Side-chain edits in a minibinder against a DUF3168 protein

The target is a DUF3168 domain-containing protein from Comamonas. Its binding site is a surface of β-strands bearing polar and aromatic side chains, together with two loops, one largely nonpolar and the other acidic.

Target sequence: MEAILESTLKAICSRTFVTVAPSGTQTPFVVWQQTGGRDVSSWDNLPTKRHARVQISVWASTAMQAANIRAQIESTLRPQRSILCRPSAAHHMTYEPDTKLHGVQQVWEIWS

The starting minibinder, of 85 residues: QHRRRARFRIDLLLRDRARHAVFHVTFETRDGPLRVRIRYDADAGTLAIRVNGDSFIANLPIGRQRIDIEVDGNPIRIIAEVLPN

Structure prediction before any mutation:
């Protein structure tokens, strides 16, 4: 699941990192982190699946760019067939004053 | 002669209801101070880290996380635990 998610995100934004972005990273960039998850027993008579909760953050020099990349991430993740991806909540827009970057964060539920 | 770089550690305990928190830490090194500013944003689930002139953005969801960064060859480890409200 992690390898598929990372390759998917890197195809949208090559500057994709786990947990923390390095200093000097040019915008736009993506940071993701698994926040939780569990092995899930079959539901709806499907085989046992692994579940992960993942926070995905997009950082950009404008709010519009950050929002557009998040929208590309959603449009790419939702139709995935090898993993099932659904947003856990609405996305959250933010501004980071120390770096002067615009961020969009969204938590996803992922089953593989 | 062995020249080992000092390892610096910051331990943070945060609550999800603490919507914003700012921390300042200064480490003295042979090459001068490492002035660390950390800003936690609970709504975004993020940690903005500034060390001297370098800036880092990290995800910090609820739970325990280890964030490893390096500035001018000085490794800094942040151990952060975010407790739910």
């Amino acid at each position: 699941m992690e390898a598929i998610l990372e390759s998917t995100l890197k195809a949208i934004c090559s500057r994709t990192f786990v947990t923390v972005a390095p200093s000097g990273t040019q915008t736009p960039f993506v940071v993701w982190q698994q926040t939780g998850g569990r092995d899930v027993s079959s539901w709806d008579n499907l085989p046992t699946k692994r579940h992960a909760r993942v926070q995905i953050s997009v950082w950009a020099s404008t709010a519009m760019q950050a929002a557009n990349i998040r929208a590309q991430i959603e449009s790419t993740l939702r139709p995935q067939r090898s993993i099932l991806c659904r947003p856990s909540a609405a996305h959250h827009m933010t501004y980071e004053p120390d770096t002067k970057l615009h961020g969009v964060q969204q938590v996803w539920e992922i089953w593989s | 002669q062995h020249r080992r770089r000092a390892r610096f550690r910051i331990d943070l305990l945060l609550r999800d209801r603490a919507r914003h928190a700012v921390f300042h830490v200064t480490f003295e090194t042979r090459d001068g101070p490492l002035r660390v500013r950390i800003r936690y944003d609970a709504d975004a689930g993020t940690l903005a880290i500034r060390v001297n002139g370098d800036s880092f953005i990290a995800n910090l969801p609820i739970g325990r996380q280890r964030i490893d960064i390096e500035v001018d060859g000085n490794p800094i480890r942040i151990i952060a635990e975010v407790l739910p409200n």

At the start, binder strand 5 makes backbone hydrogen bonds with the target loop running from T19 to S23. Binder strand 4 meets target Q55, W59 and E96, while two arginines on strand 3 pair with target E96 and D98.

Each mutant is made from, and compared with, the best design so far, called the parent sequence. All structures here, and all gains, losses and ties, are computed rather than measured.

Mutant 1. D41P+D43Q+I62V is predicted to be unfavorable for binding. Binder D41, on strand 3, hydrogen-bonds to target T94, and proline gives up that bond. In the binder's loops, Q43 only grazes target H92, where aspartate sits against it, and V62 loses a faint contact with target T35. Binder A44 also loses its packing, and its backbone hydrogen bond moves from target Q55 to Q105. Proline lacks a backbone NH and may distort the strand, but the effects of the three edits cannot be separated.

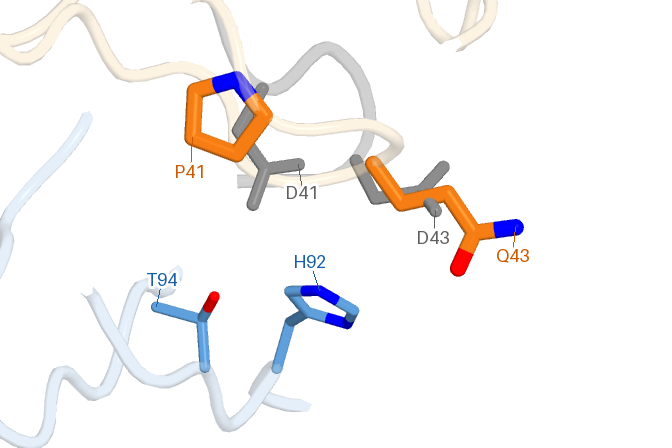
D41P and D43Q beside target H92 and T94, with old side chains in gray, new ones in orange and target residues in blue. Throughout, dashed lines are the polar contacts of just the one model drawn; the description keeps to bonds found in a majority of the models.

Mutant 2. Introducing R37I+I62V+I69V into the binder greatly decreases its predicted affinity. Binder R37, on strand 3, forms a salt bridge with target D98, whereas the short, uncharged isoleucine finds no lasting partner. Binder positions 62 and 69 only brush target T35 and V20, respectively, before and after. The lost charge pair is the likeliest cause, although it is not tested alone.

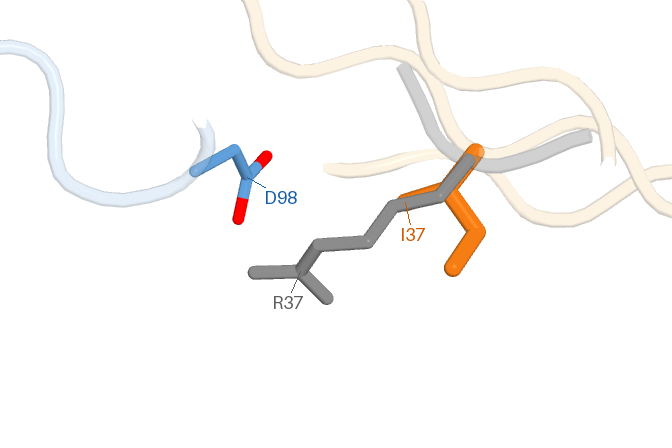
R37I beside target D98.

Mutant 3. Against the target, the R39Q variant is predicted to perform far worse than the parent sequence. Binder R39, also on strand 3, makes a salt bridge with target E96 and rests against P97. With glutamine, the binder cannot be placed reliably, so there are no new contacts to read. This parent sequence seems to depend on the arginine's charge or reach.

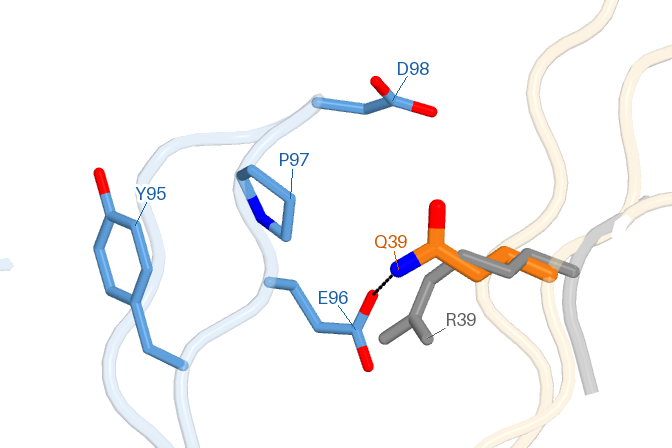
R39Q with target Y95, E96, P97 and D98.

Mutant 4. F56N is computed to be strongly unfavorable for binding. The ring of binder F56, on strand 5, lies against target V20, P22 and S23, and the mutant yields no trustworthy model of the complex. A small polar amide is probably a poor cover for the nonpolar surface of a valine and a proline.

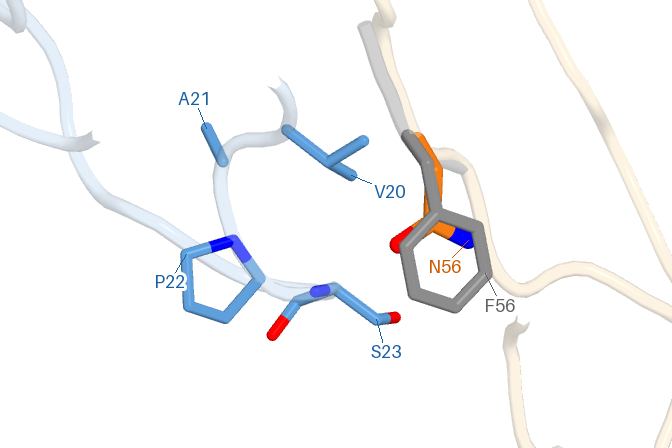
F56N with target V20, A21, P22 and S23.

Mutant 5. Introducing S55F decreases the binder's predicted affinity. This strand 5 position keeps its backbone hydrogen bond to target S23, and the new ring reaches target D98 and T99, while binder I57 loses its contact with T99. The added contact does not pay, perhaps because a bulky hydrophobic ring suits this polar, acidic loop poorly.

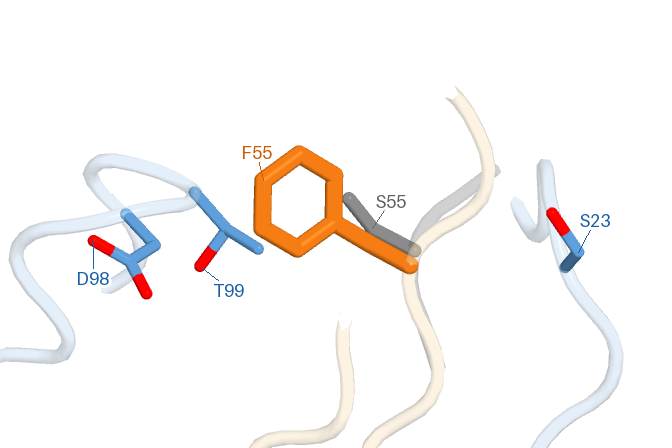
S55F with target S23, D98 and T99.

Mutant 6. The R39K variant is expected to perform worse than the parent sequence. Lysine keeps the salt bridge to target E96 and adds one to D98, but the packing against target P97 disappears, as does that of binder A44 against target Q105. Positive charge alone thus appears not to replace arginine, whose flat guanidinium group also offers a surface for packing.

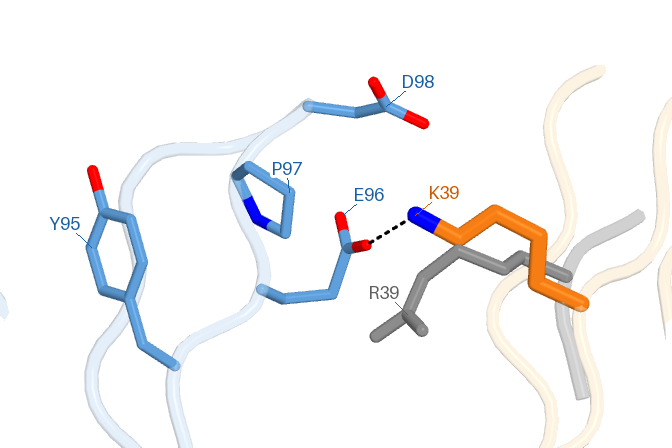
R39K with target Y95, E96, P97 and D98.

Mutant 7. S55T is predicted to be favorable for binding and is carried forward. Threonine retains the backbone hydrogen bond to target S23 and adds contact with target T99. Binder I57 shifts from target T99 to F29, and binder P61 gains contact with target Q55, though binder A44 no longer rests against target Q105. Since phenylalanine also reaches T99, the benefit probably lies in the fit of a small, β-branched side chain, a shape well suited to strands.

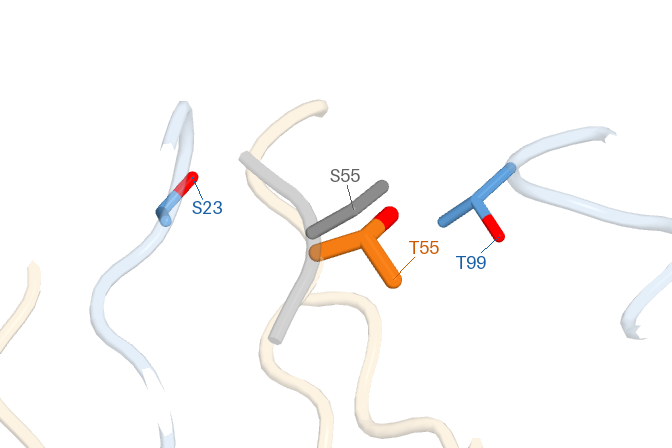
S55T with target S23 and T99.

Mutant 8. Introducing T46I lowers the modelled affinity. Both side chains at this strand 4 position lie against target W59, so isoleucine gains no new partner. Meanwhile, binder D41 loses its hydrogen bond to target T94, binder I57 returns from target F29 to T99, and binder P61 leaves target Q55. Exchanging the hydroxyl for an ethyl group may disturb how the binder sits, with little in return.

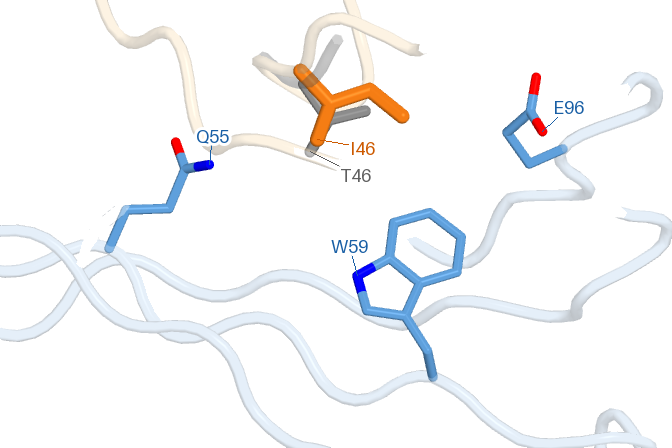
T46I with target Q55, W59 and E96.

Mutant 9. The L60A variant is predicted to perform better than the parent sequence and replaces it. This binder loop residue has only marginal contact with target Q55 in either form, but its neighbor, binder N59, gains a hydrogen bond to that glutamine. The effect may be indirect, with the smaller side chain letting the loop settle.

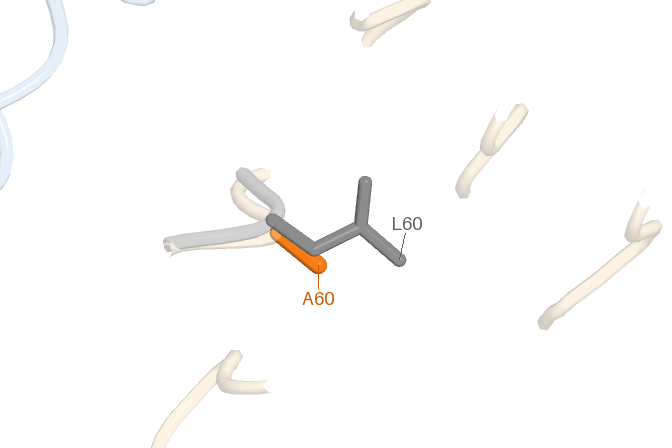
L60A, with no target residue near enough to be drawn.

Mutant 10. T55L is modelled as strongly unfavorable for binding. Leucine keeps threonine's contacts with target S23 and T99, and the losses appear elsewhere. The hydrogen bonds from binder D41 to target T94 and from binder A44 to target Q105 disappear, and binder I57 slips from target F29 to T99. As with phenylalanine, a larger side chain here seems to shift the rest of the interface.

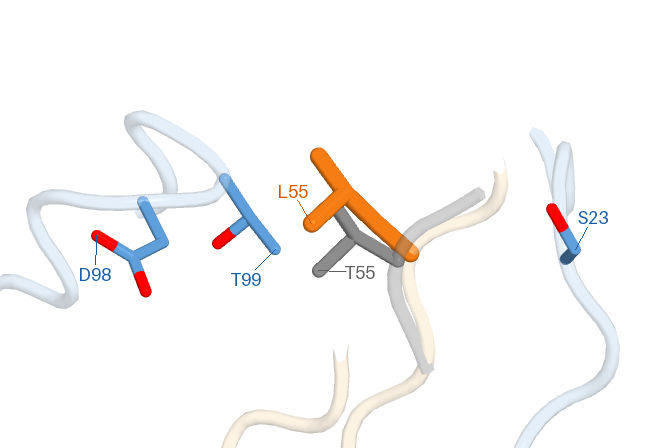
T55L with target S23, D98 and T99.

Mutant 11. Introducing D54S leaves predicted affinity about unchanged, and the edit is not kept. Binder D54, on strand 5, lies against target S23 and hydrogen-bonds to it, whereas serine hardly reaches it. That bond apparently adds little, as is common when water can satisfy the same groups.

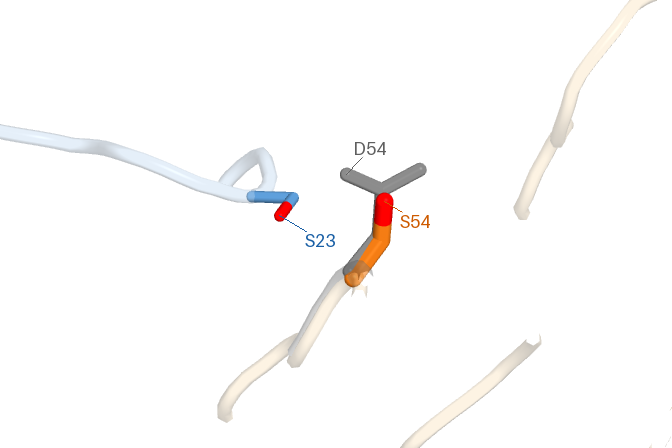
D54S beside target S23.

Mutant 12. The R37S+D43E+A58G variant is computed to perform far worse than the parent sequence. Binder position 37 loses its salt bridge with target D98, and glycine at binder position 58 removes the strand 5 methyl group that rests on target V20. The longer E43 makes fuller contact with target H92, while binder P61 loses target Q55. The result echoes mutant 2, which also lacks R37, but a flexible glycine within the strand could contribute too.

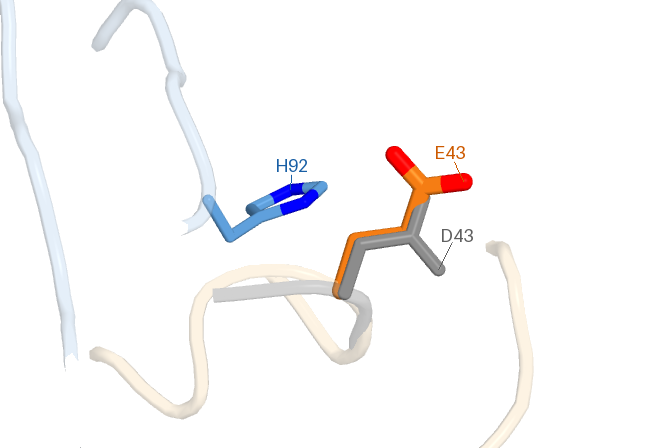
D43E beside target H92.

Mutant 13. T55N is predicted to be unfavorable for binding. Asparagine preserves both the backbone hydrogen bond to target S23 and the contact with T99, so the contacts do not explain the decline. Its weaker preference for strands is one possible reason.

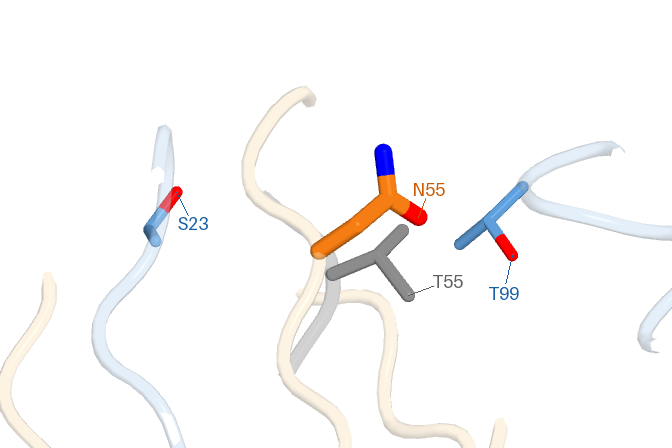
T55N with target S23 and T99.

Mutant 14. Introducing I79Q leaves the expected affinity much the same, and the parent sequence stands. Neither side chain at this strand 7 position engages the target consistently, which probably explains the tolerance.

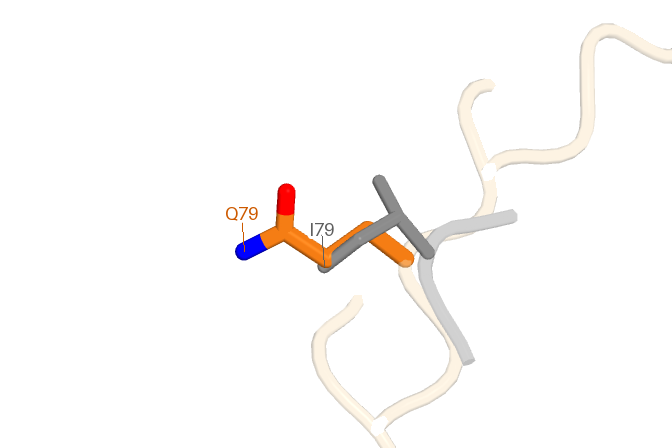
I79Q, with no target residue close enough to appear.

Mutant 15. Against the target, the R39F+G45N+T46W variant is predicted to perform better than the parent sequence, and all three edits are kept. Where threonine meets only target W59, binder W46 spreads across target W59, T94, Y95 and E96 and hydrogen-bonds to T94. Binder N45 keeps glycine's backbone hydrogen bond to target Q55, although binder A44 loses its own bond to that residue. Binder F39 gives up the arginine's contacts with target E96 and P97, while binder R50 gains a salt bridge to target D98. The broad indole, which reaches more partners than isoleucine does, and the new charge pair plausibly offset the loss of R39, so costly in mutants 3 and 6. No edit is tested alone, however, so the credit belongs to the set.

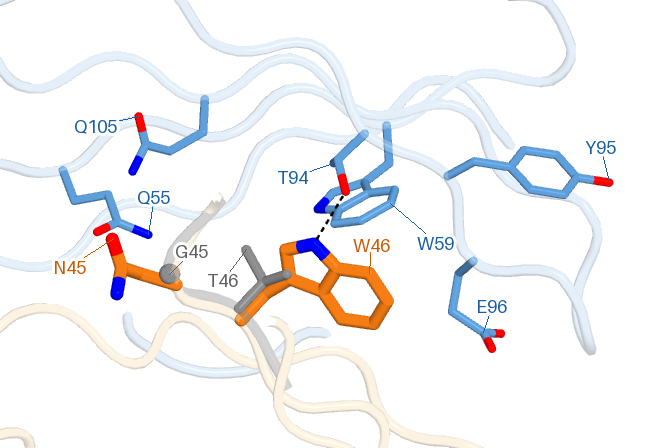
G45N and T46W with target Q55, W59, T94, Y95, E96 and Q105.

Mutant 16. R17N+F56A+N59S is predicted to be strongly unfavorable for binding. In the parent sequence, binder N59 on strand 5 pairs its backbone with target T19 and hydrogen-bonds to target S57 and the backbones of target V31 and Q55. Binder F56 covers target V20, P22 and S23, while binder R17, in a loop, only skims target H92. The mutant has no dependable placement on the target. Losing the ring may suffice, given mutant 4, and serine is probably too short to sustain asparagine's network.

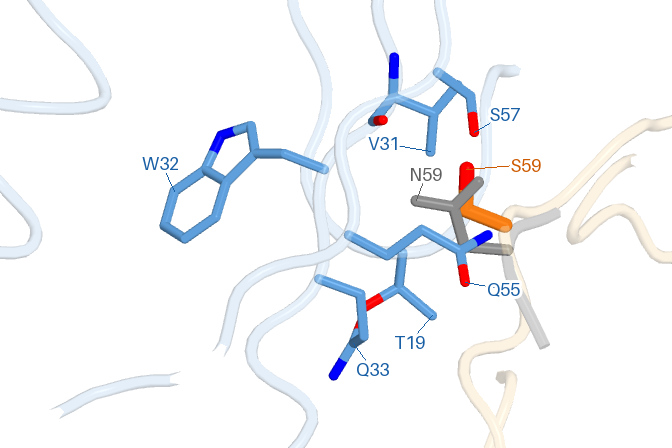
N59S, with the mutant laid onto the pose of the parent sequence, among target T19, V31, W32, Q33, Q55 and S57.

The best design overall is mutant 15, which carries R39F+G45N+T46W+S55T+L60A. It is predicted to perform far better than the starting design, and its interface is modelled with confidence.

Final sequence: QHRRRARFRIDLLLRDRARHAVFHVTFETRDGPLRVRIFYDADANWLAIRVNGDTFIANAPIGRQRIDIEVDGNPIRIIAEVLPN

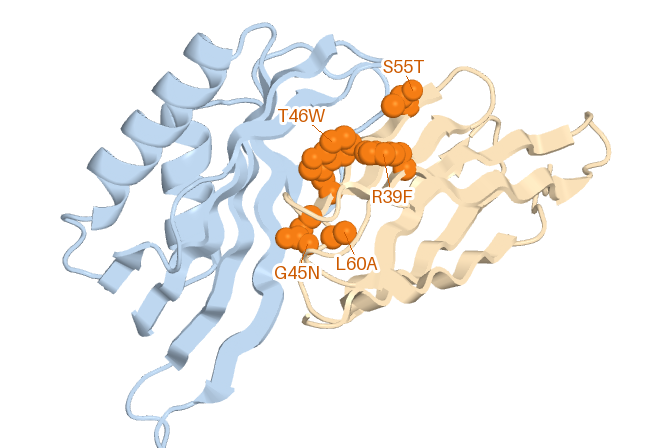
The whole final complex, with the target in pale blue, the binder in pale orange and side chains that differ from the start as orange spheres.

The predictions favor a binder whose strand 5 pairs with target T19 and A21 and presents a large nonpolar side chain, F56, to target V20 and P22. Threonine is the best residue tried at binder position 55, where serine, asparagine, leucine and phenylalanine all fare worse. Binder I57 covers target F29, W59 and L101, binder A58 meets target V20, and binder N59 supplies a hydrogen-bond network, although none of these three is tested alone. Just past the strand, alanine is preferred to leucine at binder position 60.

On the target's acidic side, the predictions favor arginine facing D98, supplied by binder R37 and R50. Binder R39 is best retained opposite target E96 unless that region is covered another way, as it is by binder W46 in the company of F39 and N45. Binder positions 54 and 79 tolerate the edits tried. The changes to avoid in the binder are bulk at 55, loss of the ring at 56 and isoleucine at 46. On the weaker evidence of combined edits, the predictions also argue against removing R37, shortening N59, and placing proline at 41 or glycine at 58.